# Reading a Nanobody Interface on the Glycine Cleavage System H Protein

How does a small binding surface satisfy a site that is greasy in one place and polar a few atoms away? The target is the bacterial glycine cleavage system H protein, which carries reaction intermediates on a lipoyl arm, and the binder is a nanobody, a single antibody domain that makes contact mainly through its loops. Everything below is computed, not measured: models generate the interfaces, and scoring those models supplies the predicted effects on binding.

Target sequence: MTPTDLRYSMTHEWARPEGDVVTMGITDFAVAQLGDIVFLELPMPGKMVTKDAPLGVIESVKAAVDLNSPITGEIVETNKAVTENFDLLTGEPYAGGWMVKIKVSEPAEIEQLMDAKAYDTFTQSQAH

Starting nanobody sequence: EVQLVESGGGLVQAGGSLRLSCVASGITLKNDVLAWYRQPPGNERDWVATIYGTQTLYADSVKGRFTVSRDNAKNTLYLQMNSLEPEDTATYYCWDADNKIWGQGTLVTVSS

Predicted complex (target, then binder):
Amino acid sequence: MTPTDLRYSMTHEWARPEGDVVTMGITDFAVAQLGDIVFLELPMPGKMVTKDAPLGVIESVKAAVDLNSPITGEIVETNKAVTENFDLLTGEPYAGGWMVKIKVSEPAEIEQLMDAKAYDTFTQSQAH
Amino acid sequence: EVQLVESGGGLVQAGGSLRLSCVASGITLKNDVLAWYRQPPGNERDWVATIYGTQTLYADSVKGRFTVSRDNAKNTLYLQMNSLEPEDTATYYCWDADNKIWGQGTLVTVSS
């Protein structure tokens, strides 16, 4: 089920805004499409990231795929646990599977992201 | 009645440009997931581009050459096609994913 309190990108990153900080990860849809995950590279705190630009890399047995930032800002926290235990990502993509926290530079970008209904519509149109 | 109507297709030489329009009636496009598809002669309908708000996604074959946009005041979806190639020849359709309706299509022919 697509969480109703989150925002979503077309490259399957989710964003949870809490004040001026956004927590992000990838959706259960993205996890299912990737298959067996073998590598995850996330940025260190202090790195500046730009909306829709790569911030990290996730690799499966099939491919290496960029993780794109859902918003512009500064990385303030990185989840080391998810890089060491991919079961957090595959089992809890919206909870223990979070990846980074970003201090938002451009608050208007949050409203540009998809809500849960739009994301479900988007993924259903892609699945045919 | 609810409908989407495409226009702007025609004959163009390779390297040229066209701008397609898709005007909606009976529905409002503003908050919908919208897409362009194309059907080359004798082939299946292929995805071209999707837009929601300011977010866009493009098929690899059109990246850098095509731009999807919309004008909410005119309830219109656009596809700007630059650097056209003969392989872009197709009937182009707009699609509203929320309402699950297709337009009637507009033919684009790119001659060498």
């Amino acid at each position: 089920m697509t969480p109703t309190d989150l925002r979503y990108s077309m490259t399957h990153e989710w964003a949870r805004p809490e004040g001026d900080v956004v927590t992000m990860g990838i959706t259960d849809f993205a996890v299912a499409q990737l298959g067996d995950i073998v590598f995850l590279e996330l940025p260190m705190p202090g790195k500046m990231v730009t909306k829709d630009a790569p911030l990290g890399v996730i690799e499966s047995v099939k491919a290496a795929v960029d993780l794109n930032s859902p918003i512009t800002g500064e990385i303030v926290e990185t989840n080391k646990a998810v890089t060491e235990n991919f079961d957090l990502l595959t089992g809890e993509p919206y909870a223990g599977g979070w990846m980074v926290k970003i201090k938002v530079s451009e608050p208007a970008e949050i409203e540009q992201l998809m809500d849960a209904k739009a994301y479900d519509t988007f993924t259903q149109s892609q699945a045919h | 009645e609810v409908q989407l109507v495409e226009s702007g297709g025609g004959l163009v030489q390779a390297g040229g440009s066209l701008r397609l329009s898709c005007v909606a009636s009976g529905i409002t496009l503003k908050n919908d997931v919208l897409a362009w598809y194309r059907q080359p002669p004798g082939n299946e309908r292929d995805w071209v581009a999707t837009i929601y708000g300011t977010q866009t996604l493009y098929a690899d074959s059109v990246k850098g050459r095509f731009t999807v946009s919309r004008d909410n005041a005119k309830n219109t979806l656009y596809l700007q096609m630059n650097s056209l190639e003969p392989e872009d020849t197709a009937t182009y359709y707009c699609w509203d994913a929320d309402n699950k309706i297709w337009g009637q299509g507009t033919l684009v022919t790119v001659s060498s």

Both chains are numbered sequentially, so nanobody positions do not follow an antibody numbering scheme. On the target, Met10, Met114, Ala118 and Phe122 offer nonpolar surface. Close by lie acidic Glu111, polar Gln112 and basic Lys51, along with exposed backbone that can hydrogen-bond. A good binder has to meet both kinds of surface. The starting nanobody is the first template, and each design below is compared with the template of the moment.

## 1. Val33→Ile / Thr54→Val

Q: In the first binding loop (CDR1), the template's Val33 packs against target residues Ala118, Thr121 and Phe122. In the second (CDR2), its Thr54 hydrogen-bonds to target Gln112. What happens when both become bulkier or greasier?

A: The design ranks lower, and the template stays. Ile33 keeps all three of Val33's contacts, while Val54 swaps the hydrogen bond for packing on Gln112. Nearby, the binder's Gln55 loses its hydrogen bond to the backbone of Met10 and its packing on Leu113. Those losses may explain the result, but the pair does not show which substitution is responsible.

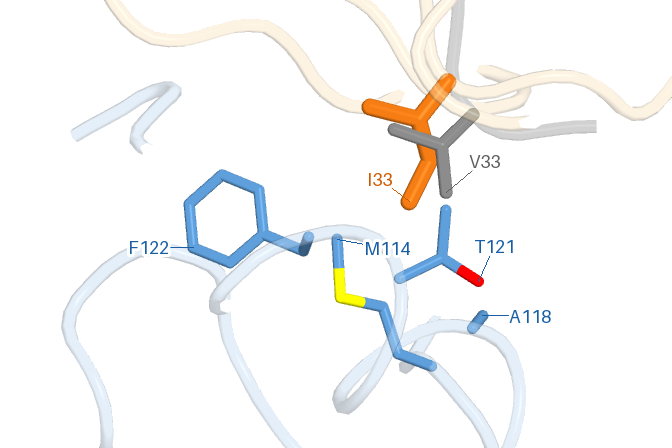
Close-up of Val33→Ile, with the old side chain gray, the new one orange, and target residues Met114, Ala118, Thr121 and Phe122 blue. Dashes in these pictures mark polar contacts in a single prediction; some don't hold up in repeat predictions, and the text doesn't count them.

## 2. Gly53→Lys / Thr54→Val

Q: Gly53, in CDR2, has no steady contact with the target, and its neighbor Thr54 hydrogen-bonds to Gln112. What does a long, charged side chain at 53 do, alongside valine at 54?

A: The modelled interface improves, and this design becomes the new template. Lys53 now hydrogen-bonds to the backbone of target Glu111, and Val54 packs on Gln112. Lysine's positive charge should also suit the neighborhood of an acidic residue. The gain belongs to the pair, since neither substitution is tested alone here.

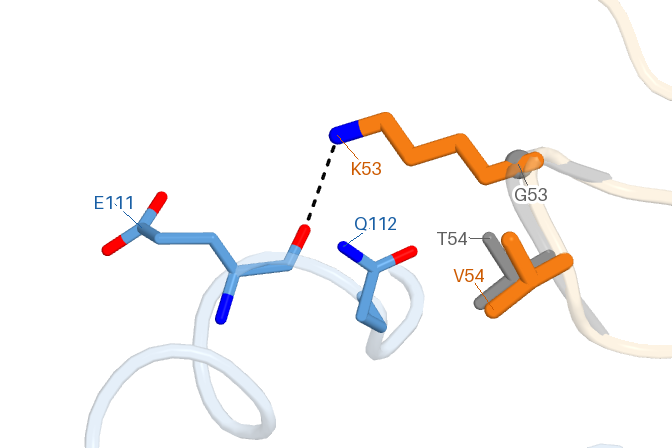
Close-up of Gly53→Lys / Thr54→Val, with target residues Glu111 and Gln112.

## 3. Val33→Pro / Tyr52→Ala

Q: Val33 still packs on Ala118, Thr121 and Phe122, and Tyr52 in CDR2 packs on Met114 and Ala118. What if the first becomes a rigid proline and the second is cut back to alanine?

A: The pair is predicted to be very harmful, and the template stands. The model finds no dependable placement for this design, so its new contacts cannot be read. Alanine does remove a large aromatic surface, which may contribute, but the two effects cannot be separated.

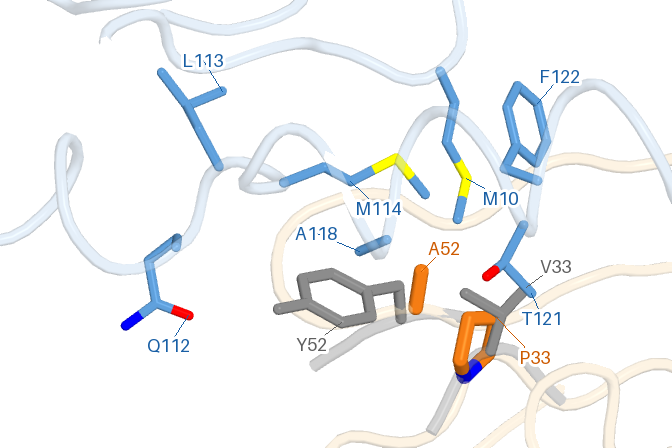
Val33→Pro / Tyr52→Ala laid onto the earlier design's pose, near target residues Met114, Ala118, Thr121 and Phe122.

## 4. Val33→Ile

Q: Isoleucine returns at position 33, this time alone and on the template with Lys53 and Val54. Val33's partners are Ala118, Thr121 and Phe122. Does one extra carbon matter?

A: Hardly: the substitution is predicted to be harmless, with no clear change in rank, and the template keeps Val33. Ile33 packs on the same three residues. Both side chains are branched and nonpolar, which probably explains why they are interchangeable here.

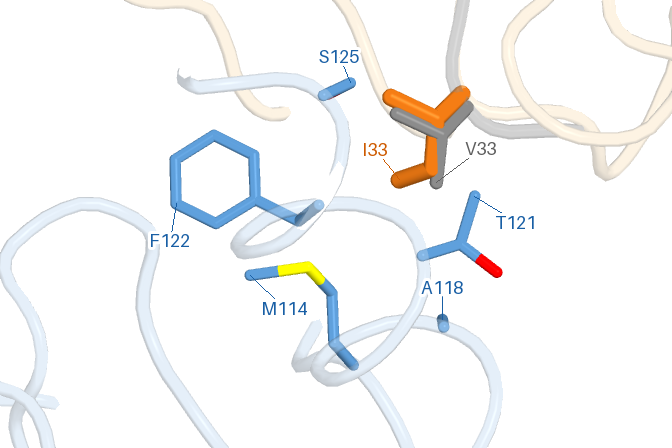
Close-up of Val33→Ile, with target residues Met114, Ala118, Thr121, Phe122 and Ser125.

## 5. Thr50→Gly

Q: Thr50, at the start of CDR2, packs on target Phe122. What is left if its side chain is removed?

A: The modelled interface deteriorates, so Thr50 remains in the template. Gly50 makes only a marginal contact with Met10, and the packing on Phe122 is gone. The likely reason is simple: glycine has no side chain to cover the aromatic ring.

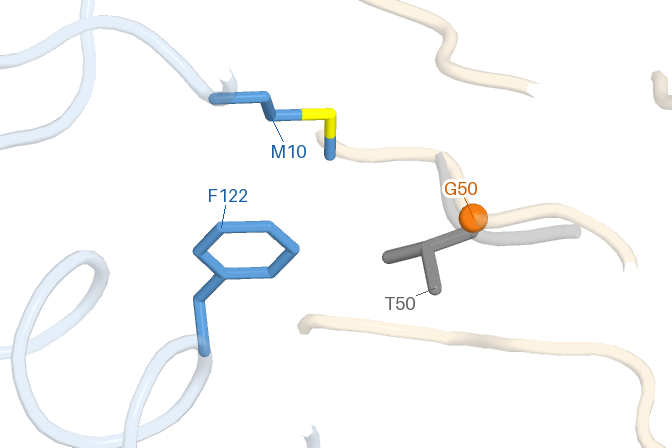
Close-up of Thr50→Gly, with target residues Met10 and Phe122.

## 6. Val33→Ser

Q: Serine is close to valine in size but carries a hydroxyl group. How does it fare at position 33, where valine packs on Ala118, Thr121 and Phe122?

A: This design ranks far lower, and the template is unchanged. No trustworthy pose emerges, so there are no new contacts to compare. Because isoleucine is tolerated at the same position, the problem is plausibly serine's polarity against a largely nonpolar patch.

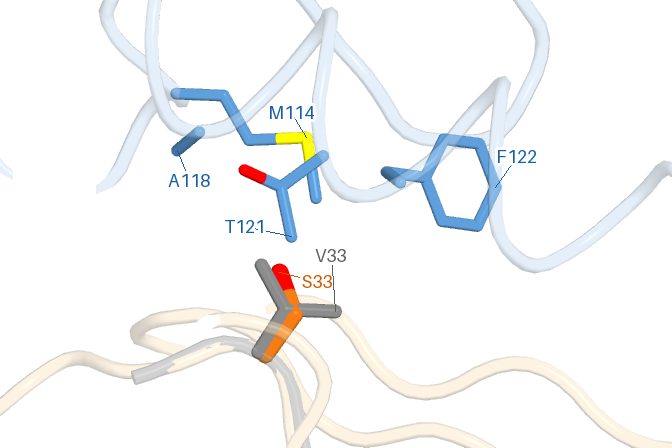
Val33→Ser laid onto the earlier design's pose, near target residues Met114, Ala118, Thr121 and Phe122.

## 7. Leu57→Phe

Q: Leu57, toward the end of CDR2, packs on Met10 and Phe122. Would an aromatic ring serve these two partners better?

A: Phenylalanine is predicted to be strongly harmful, and Leu57 stays in the template. Phe57 still packs on both Met10 and Phe122, and the binder's framework residue Trp47 even gains packing on Gln126. The contacts therefore do not explain the drop. Phenylalanine's greater bulk may fit poorly, but that is only a guess.

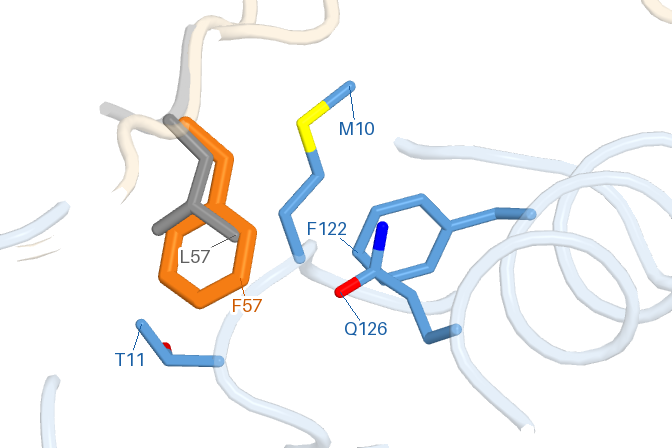
Close-up of Leu57→Phe, with target residues Met10, Thr11, Phe122 and Gln126.

## 8. Val54→Arg

Q: Val54 packs on target Gln112. What happens when this small nonpolar residue becomes a long, positively charged one?

A: The rank is essentially unchanged, so the template keeps Val54. Arg54 still packs on Gln112 and adds a hydrogen bond to it from its own backbone, while neighboring Lys53 gains packing on the same residue. These extra contacts bring no predicted benefit. Arginine is probably tolerated because its long chain can still cover Gln112.

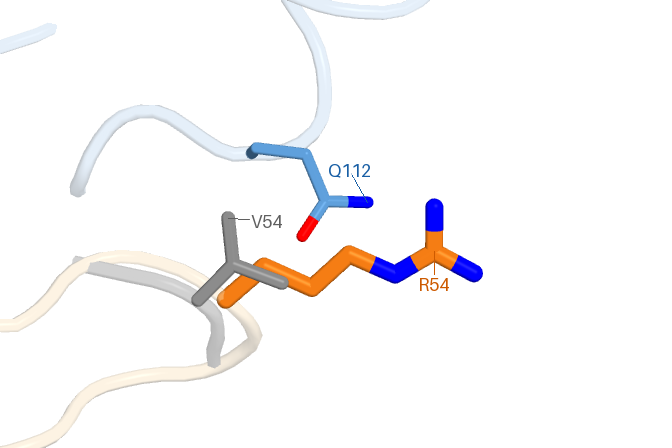
Close-up of Val54→Arg, with target residue Gln112.

## 9. Lys53→His

Q: Lys53 hydrogen-bonds to the backbone of Glu111. Can histidine, shorter and usually less charged, take its place?

A: The modelled interface deteriorates, and Lys53 is retained. His53 has no steady contact with the target, so the hydrogen bond is lost. Histidine's shorter reach is a likely cause, with its weaker positive charge a possible second one.

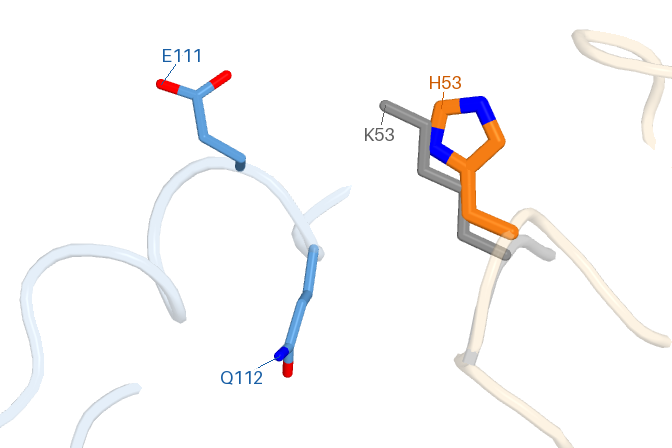
Close-up of Lys53→His, with target residues Glu111 and Gln112.

## 10. Ile51→Phe / Leu57→Gln

Q: Ile51 makes only a marginal contact with Met10, while Leu57 packs on Met10 and Phe122. What follows from enlarging the first and making the second polar?

A: This design ranks lower than the template, which carries on unchanged. Phe51 gains nothing over Ile51. Gln57 packs on Met10 and hydrogen-bonds to its backbone, but no longer packs on Phe122. Exchanging nonpolar cover for a polar group may be a poor trade here, though Phe51 could share the blame.

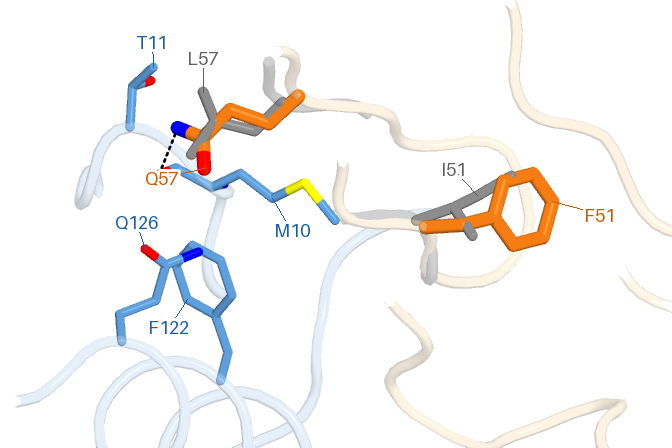
Close-up of Ile51→Phe / Leu57→Gln, with target residues Met10, Thr11, Phe122 and Gln126.

## 11. Lys53→Thr / Thr56→Phe

Q: Lys53 holds the backbone of Glu111, and Thr56 only grazes Met10. What if the lysine is shortened to threonine while position 56 gains an aromatic ring?

A: The combination is predicted to be very harmful, and the template survives. The modelled complex is too uncertain for its contacts to be read. Threonine is shorter than lysine and uncharged, so losing the Glu111 hydrogen bond is a plausible factor, but Phe56 may matter as much.

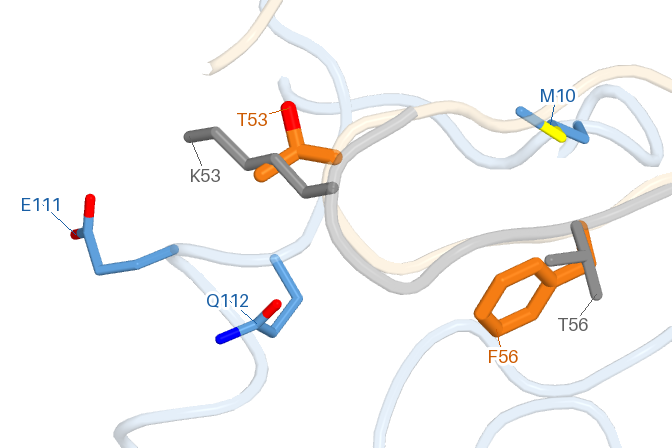
Lys53→Thr / Thr56→Phe laid onto the earlier design's pose, near target residues Met10, Glu111 and Gln112.

## 12. Gln55→Asn

Q: Gln55, in CDR2, packs on Met10 and Leu113 and hydrogen-bonds to the backbone of Gln112. Asparagine has the same amide group on a chain one carbon shorter. Does the difference count?

A: It does: the substitution is predicted to be helpful, and the design becomes the new template. Asn55 keeps its packing on Met10 and its hydrogen bond to the Gln112 backbone, gives up Leu113, and gains a hydrogen bond to target Lys51. Lys53 also picks up packing on Gln112. The added polar contact with Lys51 is the likeliest source of the gain.

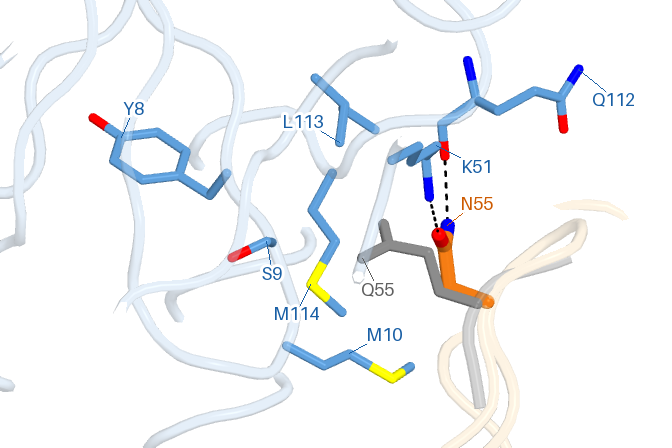
Close-up of Gln55→Asn, with target residues including Met10, Lys51, Gln112 and Leu113.

## 13. Lys53→Leu / Asn55→Gln

Q: In the current template, Lys53 hydrogen-bonds to the Glu111 backbone and packs on Gln112, while Asn55 contacts Met10, Lys51 and the Gln112 backbone. What if position 53 becomes nonpolar and position 55 reverts to glutamine?

A: The modelled interface deteriorates sharply, and the template holds. Leu53 makes only faint contact with Glu111 and Gln112. Gln55 packs on Met10 and Gln112 and keeps the backbone hydrogen bond, but loses the one to Lys51. Leucine cannot form lysine's side-chain hydrogen bond, a probable part of the loss, though the two substitutions are not separated.

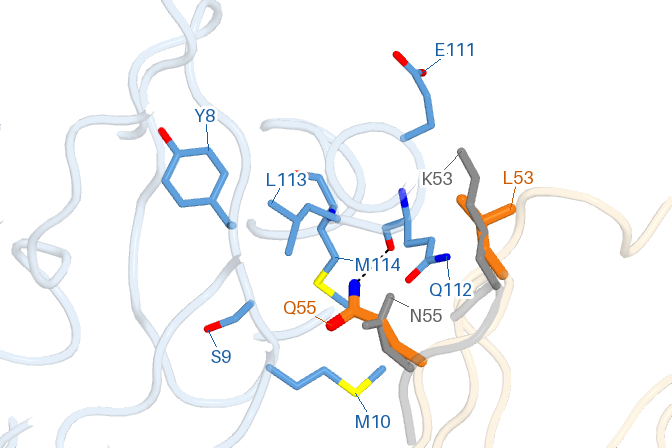
Close-up of Lys53→Leu / Asn55→Gln, with target residues including Met10, Glu111, Gln112 and Leu113.

## 14. Asn55→Arg

Q: Asn55 packs on Met10 and hydrogen-bonds to Lys51 and to the backbone of Gln112. Could a positively charged arginine do better?

A: Far from it: the design ranks far lower, and Asn55 stays. Arg55 forms a salt bridge with target Asp52 but sits close to Lys51, which has the same charge. All of asparagine's contacts are gone, and Lys53 loses its packing on Gln112. Repulsion from Lys51 and the lost hydrogen bonds probably outweigh the salt bridge.

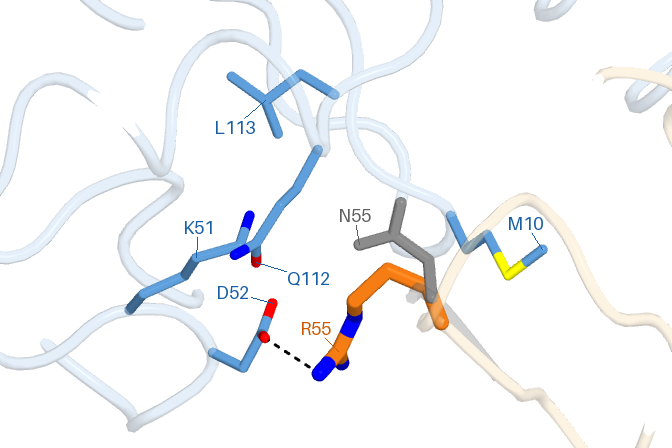
Close-up of Asn55→Arg, with target residues Met10, Lys51, Asp52, Gln112 and Leu113.

## 15. Leu57→Tyr / Trp95→Asn

Q: Leu57 packs on Met10 and Phe122, while Trp95, in the third loop (CDR3), makes only slight contact with Ser125. What do tyrosine at 57 and asparagine at 95 bring?

A: Together they are predicted to be harmful, and the template is kept. Tyr57 still packs on Met10 and Phe122, while Asn95 has no steady contact. Little in the contacts accounts for the result, and either substitution could be at fault.

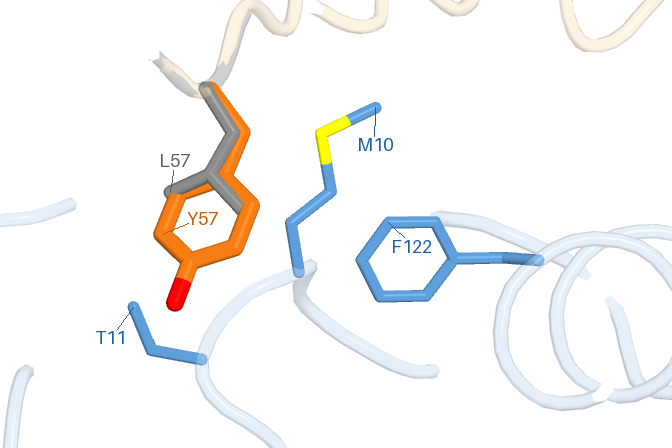
Close-up of Leu57→Tyr, with target residues Met10, Thr11 and Phe122.

## 16. Val54→Tyr

Q: Val54 packs on Gln112, and arginine was tolerated here on the earlier template. Is a large aromatic residue tolerated too?

A: No, this design ranks lower, so Val54 remains. Tyr54 still packs on Gln112, but its neighbors fare worse: Lys53 comes close to target Arg7, which has the same charge, and Leu57 loses its packing on Met10. Tyrosine's bulk may be disturbing the surrounding contacts.

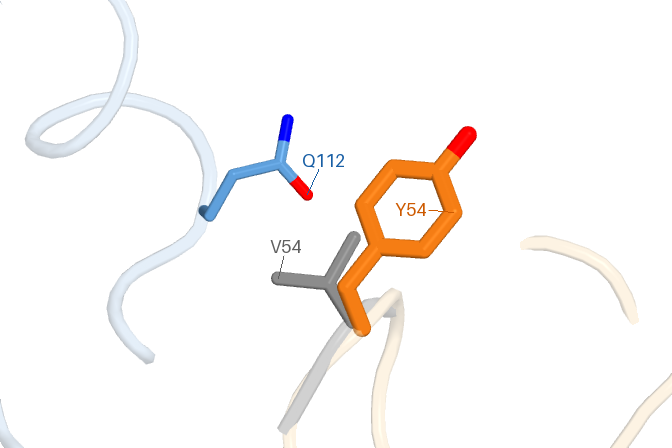
Close-up of Val54→Tyr, with target residue Gln112.

## 17. Lys53→Arg / Asp98→Tyr

Q: Lys53 hydrogen-bonds to the Glu111 backbone and packs on Gln112. Asp98, in CDR3, barely meets Lys117 and Thr121. What if arginine keeps the charge at 53 and tyrosine adds surface at 98?

A: The modelled interface deteriorates, and the template is unchanged. Arg53 preserves both of lysine's contacts but lies close to Arg7, while Tyr98 packs on Lys117, Ala118 and Thr121. More contact does not mean a better rank here. Like charges at Arg7 may contribute, but Tyr98 cannot be cleared.

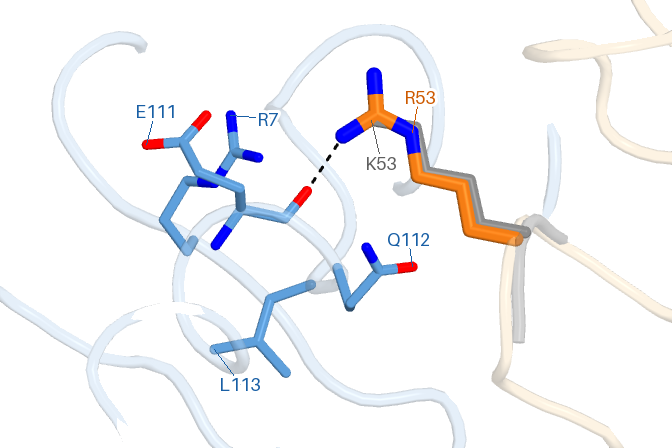
Close-up of Lys53→Arg, with target residues Arg7, Glu111, Gln112 and Leu113.

## The best design

The best design overall is the template from section 12, which differs from the starting nanobody by Gly53→Lys, Thr54→Val and Gln55→Asn. It ranks far higher than the start, and its modelled interface is a confident one. Whether it binds in reality is unknown.

Final nanobody sequence: EVQLVESGGGLVQAGGSLRLSCVASGITLKNDVLAWYRQPPGNERDWVATIYKVNTLYADSVKGRFTVSRDNAKNTLYLQMNSLEPEDTATYYCWDADNKIWGQGTLVTVSS

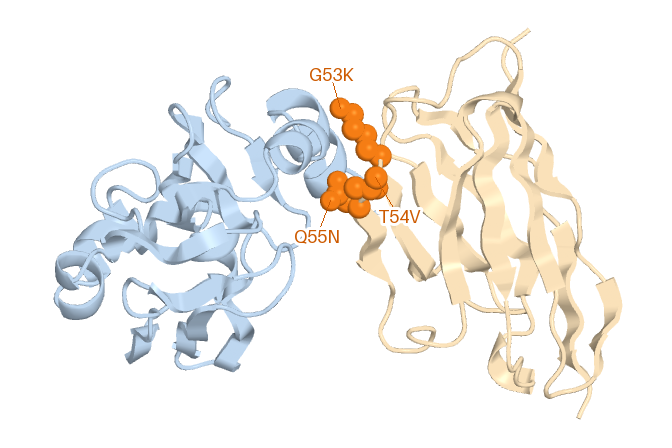
The whole final complex, with the target pale blue, the binder pale orange, and the side chains that differ from the start shown as orange spheres.

## What this target wants from a binder

The predictions favor a nonpolar base with a few well-placed polar contacts above it. At position 33, a branched nonpolar side chain suits Ala118, Thr121 and Phe122: valine and isoleucine rank alike, while serine is strongly disfavored. Position 50 needs at least a small side chain against Phe122, since glycine ranks lower. Position 57 favors leucine. Phenylalanine alone ranks far lower despite keeping the contacts, and the glutamine and tyrosine designs also lose, though each carries a second substitution. Tyr52 packs on Met114 and Ala118 and seems worth keeping, but its removal is tested only together with proline at 33.

The polar contacts come from neighboring CDR2 positions. Position 53 favors lysine, which can hydrogen-bond to the Glu111 backbone. Histidine ranks lower alone, and threonine, leucine and arginine all lose in combinations. Position 55 favors asparagine, which reaches both Lys51 and the Gln112 backbone. Between them, position 54 accepts valine or arginine against Gln112, but not tyrosine.

The predictions advise against placing positive charge beside Lys51, putting a polar group in the patch around Ala118 and Phe122, and assuming that a larger side chain or an extra contact will help.